A leucine in a loop of the target, a PemK/MazF family toxin from a Bacillales type II toxin-antitoxin system, touches all three binding loops (CDRs) of the starting nanobody.

Target: MISKVKQGDVWLADVVFKGTRQTKQRPVIIVGNELALDVDVIIAPVTSQQPRNKFDVVLEYWEEAGLLKPSTARTSKIISIHGSELKRHLGVLHNHDLERVLHMCRNLF

Starting binder: QVQLVESGGALVQPGGSLRLSCAASGFTYGNYIIRWYRQAPGKEREWVAGISLSGGKISYEDSVKGRFTISRDDARNTVYLQMNSLKPEDTAVYYCAKYVLIDDEDYETYWGQGTQVTVSS

Predicted complex (target, then binder):
Amino acid sequence: MISKVKQGDVWLADVVFKGTRQTKQRPVIIVGNELALDVDVIIAPVTSQQPRNKFDVVLEYWEEAGLLKPSTARTSKIISIHGSELKRHLGVLHNHDLERVLHMCRNLF
Amino acid sequence: QVQLVESGGALVQPGGSLRLSCAASGFTYGNYIIRWYRQAPGKEREWVAGISLSGGKISYEDSVKGRFTISRDDARNTVYLQMNSLKPEDTAVYYCAKYVLIDDEDYETYWGQGTQVTVSS
């Protein structure tokens, strides 16, 4: 549901593989503010891999956000996706983690 | 092979109570969580309640907060939804979903077949 997407939400977004209908989904953080586009949303992907550079943010409160393993936000990989690719709401980032993620997003520029 | 079986759905009067169960079977490698959803006729499936991986965080959709209680029994691989003070608008098919982390980036979702809850006089 696109109308309920808020900055700081954690969603599972669908990874589209041509010719298949896989149930695999990847967590993303909504980083765009609430004046964001009504069909597209700006997201930062989340991974359980170790940080790769100074823009990666290790999430301190990953479990409260609905994630299943210690996780990292890759803020250097922010991208716009169509809102229909958001499949399931997992949770909301703790404010501490969100502030760190948004700080790094700003520092990309 | 992962299977989820919901049970406990019934016809009840407004103000009544029901306890739903979601029994998980099959072996799962890796971490997972189980959450409750519901789908009323003609509406989208919506999240109802969840427990975090460690069990330390429990959350509810606003309209059920204070009336529904989620719990789990790790020994039986079962998640429960205790539903009190039921209202006609709680009428829906209730589903449990299992989210499994299958690698560093990919989750898989498994759904049960659902159990019908009907609240009417």

Structures and binding effects alike are computed, and none has been tested by experiment. Numbering is sequential along each chain, and each round makes replacements in the incumbent, the best binder so far.

## Round 1

What happens if CDR3 changes tyrosine 99 to leucine and glutamate 105 to asparagine?

Prediction: The pair stabilizes the complex and becomes the incumbent. Asn105 trades a salt bridge with target Arg26 for hydrogen bonds to target Thr47 and Ser48, a polar loop suited to an amide. Leu99 only grazes target Arg88 and Leu90, where tyrosine packs. Neither replacement can be credited alone.

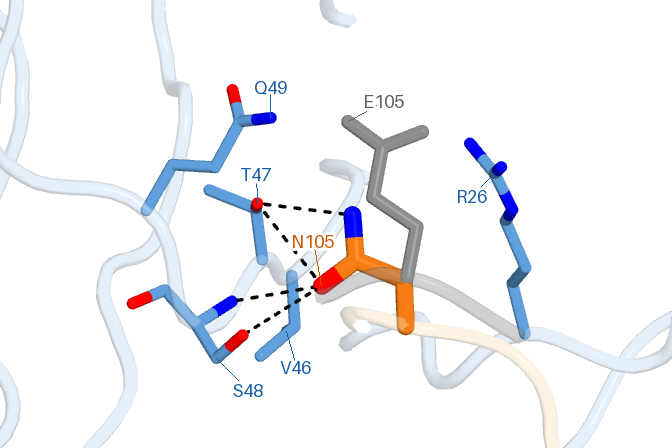
Glutamate 105 (gray) to asparagine (orange), with target Arg26, Thr47 and Ser48 (blue). The close-ups each come from a single predicted structure, whose polar contacts are dashed; the text follows the consensus of the predictions, so the two can differ.

## Round 2

What about isoleucine 33 to serine in CDR1, with valine 100 to leucine, asparagine 105 to tyrosine and tyrosine 107 to histidine in CDR3?

Prediction: They greatly destabilize the complex. No reliable binding arrangement emerges, so the new contacts are unknown. At stake are Asn105's hydrogen bonds and the packing of Ile33 and Tyr107 against target Leu68.

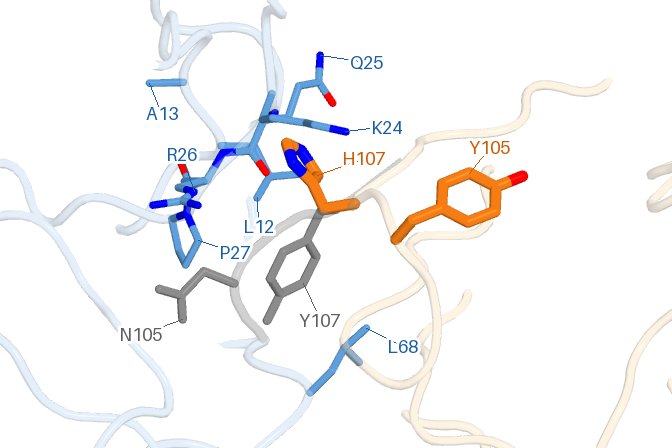
Asparagine 105 to tyrosine and tyrosine 107 to histidine, overlaid on the earlier pose near target Arg26 and Leu68.

## Round 3

How does CDR3 take aspartate 104 to glutamine and tyrosine 107 to threonine?

Prediction: The complex is sharply destabilized. In the incumbent, Asp104 hydrogen-bonds to target Ser48, and Tyr107 lies against target Leu12, Pro27 and Leu68. The variant cannot be placed reliably, leaving the cause open.

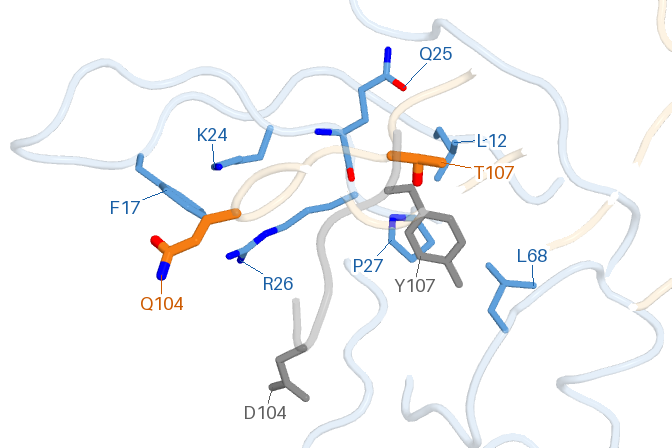
Aspartate 104 to glutamine and tyrosine 107 to threonine, overlaid on the earlier pose near target Pro27 and Leu68.

## Round 4

What follows from valine 100 to leucine and aspartate 106 to glutamate?

Prediction: Together they strongly destabilize the complex. Glu106 keeps the charge but loses the salt bridge to target Arg26, perhaps through its extra length. Leu100, like valine, only brushes target Leu68. Binder Asn31 and Leu53 also lose hydrogen bonds.

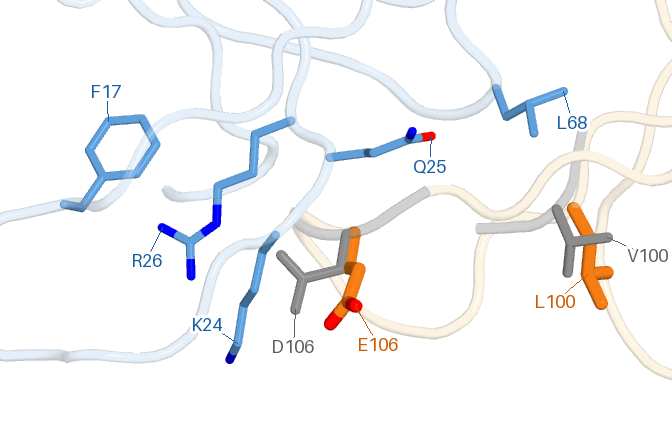
Valine 100 to leucine and aspartate 106 to glutamate, with target Lys24, Arg26 and Leu68.

## Round 5

And leucine 99 to aspartate with asparagine 105 to aspartate?

Prediction: These stabilize the complex and are carried forward. Asp99 forms a salt bridge with target Arg88, which leucine scarcely contacts. Asp105 restores the bridge to target Arg26 while keeping asparagine's hydrogen bonds. Matching acids to arginines plausibly explains the gain.

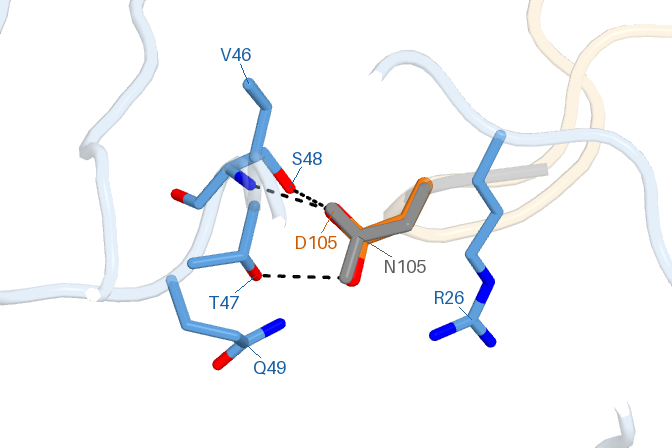
Asparagine 105 to aspartate, with target Arg26, Thr47 and Ser48.

## Round 6

What comes of asparagine 31 to aspartate, isoleucine 33 to leucine, serine 52 to threonine and aspartate 105 to glycine, across all three CDRs?

Prediction: The set destabilizes the complex. Lacking a side chain, Gly105 holds only a backbone hydrogen bond to target Ser48. Binder positions 31 and 52 lose hydrogen bonds to target Leu68 and Glu63, respectively, while Leu33 still meets target Leu68.

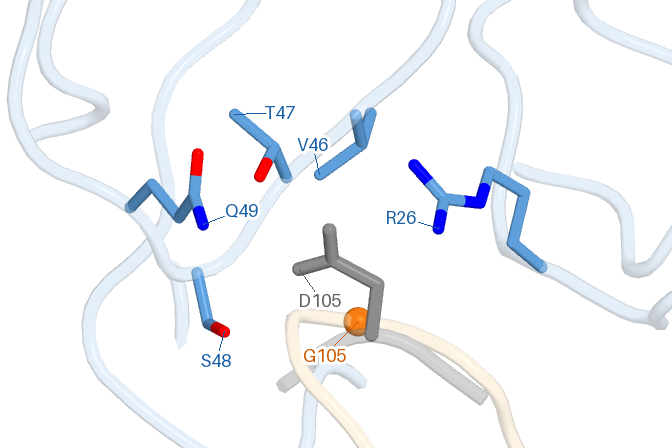
Aspartate 105 to glycine, with target Arg26, Thr47 and Ser48.

## Round 7

How do CDR1 and CDR2 respond to asparagine 31 to glycine, arginine 35 to lysine, leucine 53 to tyrosine and serine 54 to lysine?

Prediction: A large destabilization follows. Lys35 keeps arginine's hydrogen bonds but not its packing against target Leu90. Gly31 loses the bond to target Leu68, and Tyr53 finds no lasting partner. Despite its complementary charge, Lys54 gives up serine's hydrogen bonds to target Glu63.

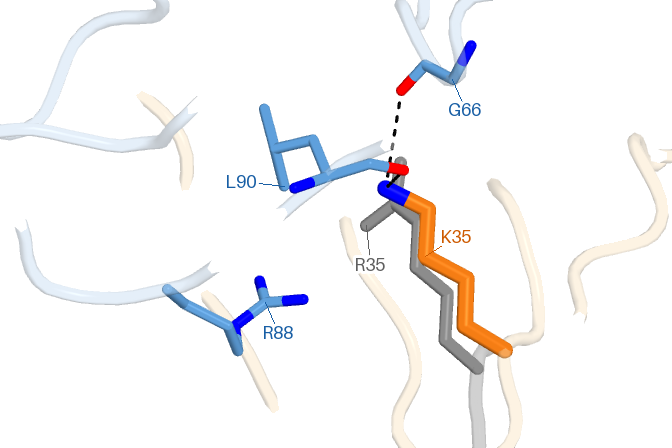
Arginine 35 to lysine, with target Gly66, Arg88 and Leu90.

## Round 8

What of isoleucine 33 to leucine, leucine 53 to serine, serine 54 to threonine and aspartate 105 to glutamate?

Prediction: They destabilize the complex. Glu105 retains the bridge to target Arg26 but loses the hydrogen bonds to target Thr47 and Ser48, suggesting it is too long to do both jobs. Leu33 adds contact with target Leu67, Ser53 sits free, and Thr54 loses a backbone bond to target Glu63.

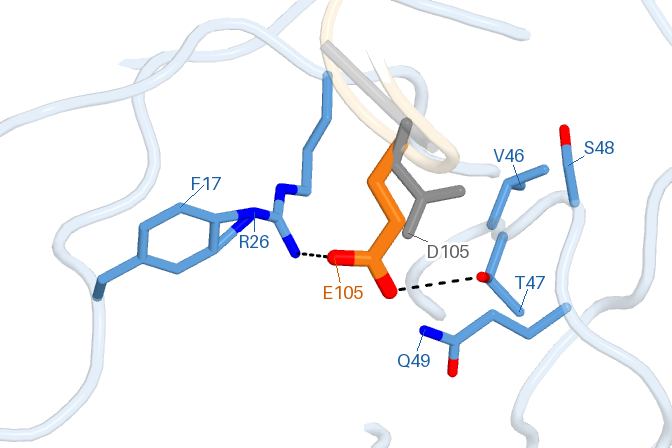
Aspartate 105 to glutamate, with target Arg26, Thr47 and Ser48.

## Round 9

Where do isoleucine 33 to valine, serine 52 to threonine, leucine 53 to serine and threonine 109 to valine lead?

Prediction: The complex is stabilized, giving a new incumbent. Val33 still rests on target Leu68, Thr52 keeps a hydrogen bond to target Glu63, and Ser53 sheds leucine's marginal contacts. In CDR3, Val109 packs against target Arg88 instead of hydrogen-bonding to it. Binder Gly55 and Lys57 gain contacts with target Glu63, but binder Ser54 and Tyr107 lose backbone bonds, so no single cause stands out.

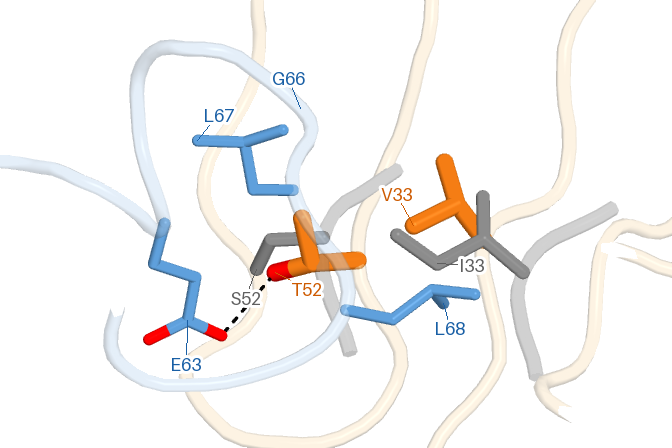
Isoleucine 33 to valine and serine 52 to threonine, with target Glu63 and Leu68.

## Round 10

What if tyrosine 107 to leucine accompanies valine 109 to tyrosine?

Prediction: This severely destabilizes the complex, and no dependable arrangement is found. Leucine lacks the hydroxyl that Tyr107 can offer the backbone of target Leu68, and a ring at 109 might crowd target Arg88, but both explanations are conjecture.

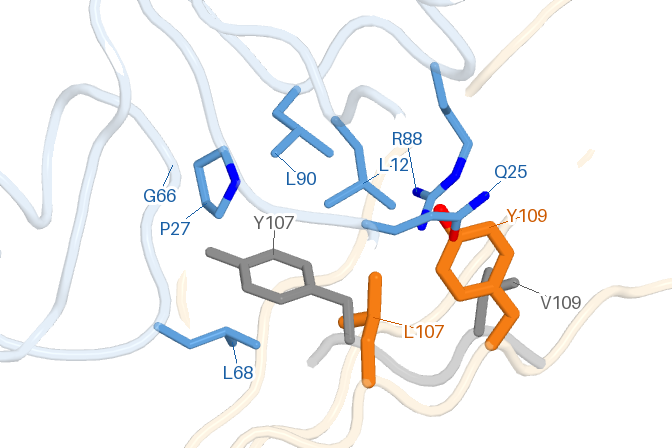
Tyrosine 107 to leucine and valine 109 to tyrosine, overlaid on the earlier pose near target Leu68 and Arg88.

## Round 11

How about asparagine 31 to aspartate, glycine 55 to lysine, lysine 57 to arginine and aspartate 105 to glycine?

Prediction: The net effect is destabilizing. In CDR2, Lys55 adds packing on target Glu63, and Arg57 adds a salt bridge to target Glu64. These apparently fail to offset losses that include Asp105's polar network and Asn31's bond to target Leu68.

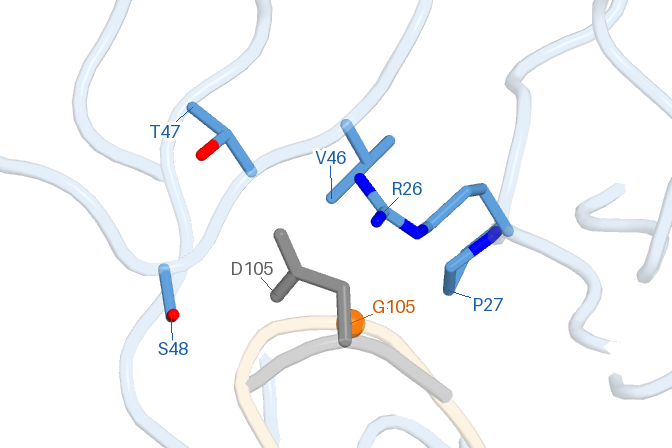
Aspartate 105 to glycine, with target Arg26, Pro27 and Ser48.

## Round 12

What do aspartate 99 to leucine and valine 100 to methionine do?

Prediction: They greatly destabilize the complex, leaving its geometry uncertain. Leucine cannot form aspartate's salt bridge with target Arg88. Yet an earlier incumbent carries Leu99, so Met100 may contribute, although valine there hardly meets the target.

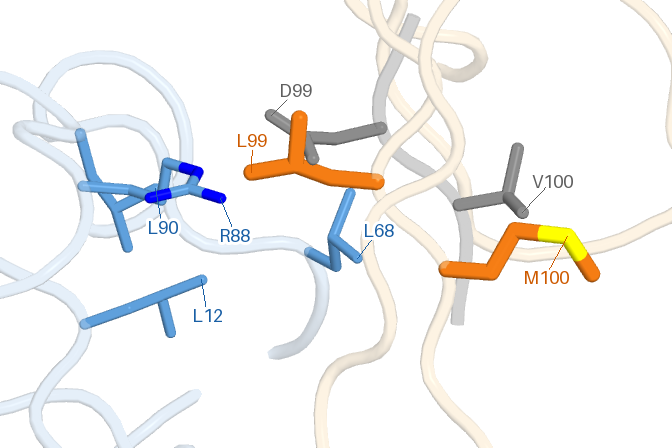
Aspartate 99 to leucine and valine 100 to methionine, with target Leu68 and Arg88.

## Round 13

How does CDR3 fare with valine 100 to tyrosine, aspartate 104 to threonine, aspartate 105 to tyrosine and valine 109 to glutamine?

Prediction: The complex is strongly destabilized. Tyr105 leans on target Arg26 without aspartate's salt bridge or hydrogen bonds, and binder Tyr37 and Tyr107 lose hydrogen bonds too. Gln109 gains one to target Arg88, while positions 100 and 104 stay peripheral.

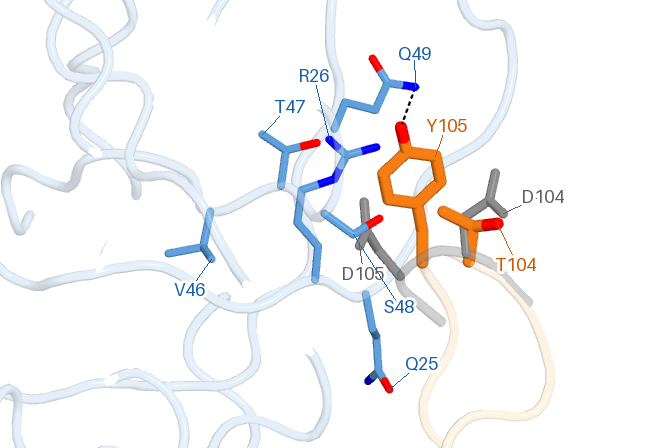
Aspartate 104 to threonine and aspartate 105 to tyrosine, with target Arg26, Thr47 and Ser48.

## Round 14

What results from valine 33 to leucine and serine 54 to threonine?

Prediction: The pair destabilizes the complex. Leu33 extends its packing to target Gly66 and Leu67, and Thr54 gains a hydrogen bond to target Glu63. However, binder Asn31, Thr52 and Gly55 lose their hydrogen bonds, as though the added bulk displaces its neighbors.

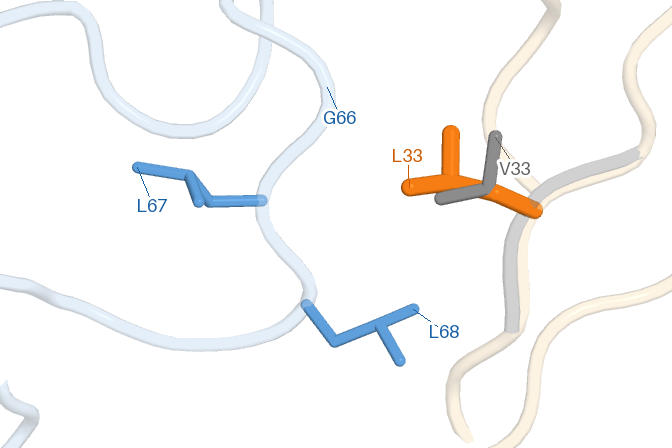
Valine 33 to leucine, with target Gly66, Leu67 and Leu68.

## Round 15

And arginine 35 to tyrosine with serine 54 to arginine?

Prediction: These sharply destabilize the complex, and the modeled placement is unreliable. Ser54 only skims target Glu63, whereas Arg35 bonds to the backbone of target Gly66 and Leu90. Losing that anchor may matter, as may the bulk of Arg54.

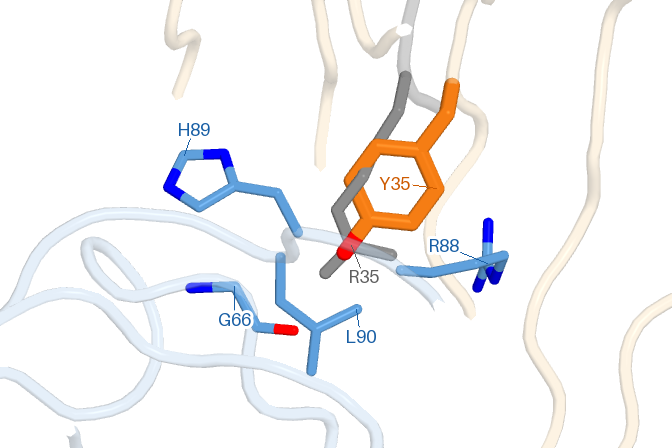
Arginine 35 to tyrosine, with target Gly66, Arg88 and Leu90.

## Round 16

What happens with glycine 55 to serine and tyrosine 107 to proline?

Prediction: Stability is essentially unchanged, and the incumbent stays. Pro107 surrenders tyrosine's broad packing, and binder Asp105 loses contact with target Thr47. Ser55 adds a hydrogen bond to target Glu63, and binder Lys57 forms a salt bridge with target Glu64. These may compensate, but the contacts do not explain why this variant fares so much better than others lacking Tyr107.

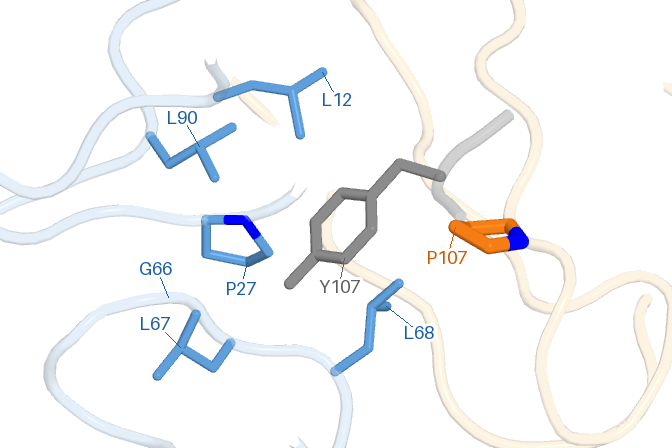
Tyrosine 107 to proline, with target Leu12, Pro27, Leu68 and Leu90.

## What the target favors

The best design comes from round 9, building on rounds 1 and 5, and is predicted to form a far more stable complex than the starting binder.

Final binder: QVQLVESGGALVQPGGSLRLSCAASGFTYGNYVIRWYRQAPGKEREWVAGITSSGGKISYEDSVKGRFTISRDDARNTVYLQMNSLKPEDTAVYYCAKDVLIDDDDYEVYWGQGTQVTVSS

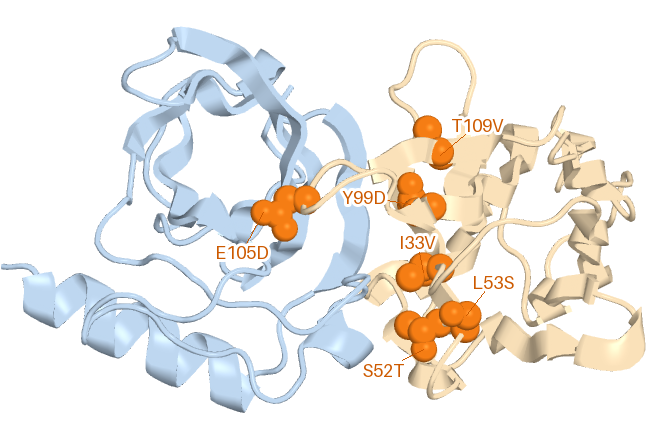
The final complex, with the target pale blue, the binder pale orange and side chains differing from the start as orange spheres.

The predictions favor short acids in CDR3: Asp99 facing target Arg88, and Asp105 linking target Arg26, Thr47 and Ser48. Around target Leu68, they favor a hydrogen-bonding Asn31 and a compact, nonpolar Val33. Binder Tyr107 packs broadly there, though it is not indispensable. Binder Arg35 reaches the target backbone, Val109 lies against target Arg88, and small CDR2 residues offer hydrogen bonds to target Glu63.

They disfavor glycine, tyrosine or glutamate at binder position 105, leucine at 33, larger residues at 54 or 100, and replacing Asn31 or Arg35. Every replacement is tried alongside others, so each preference remains an inference.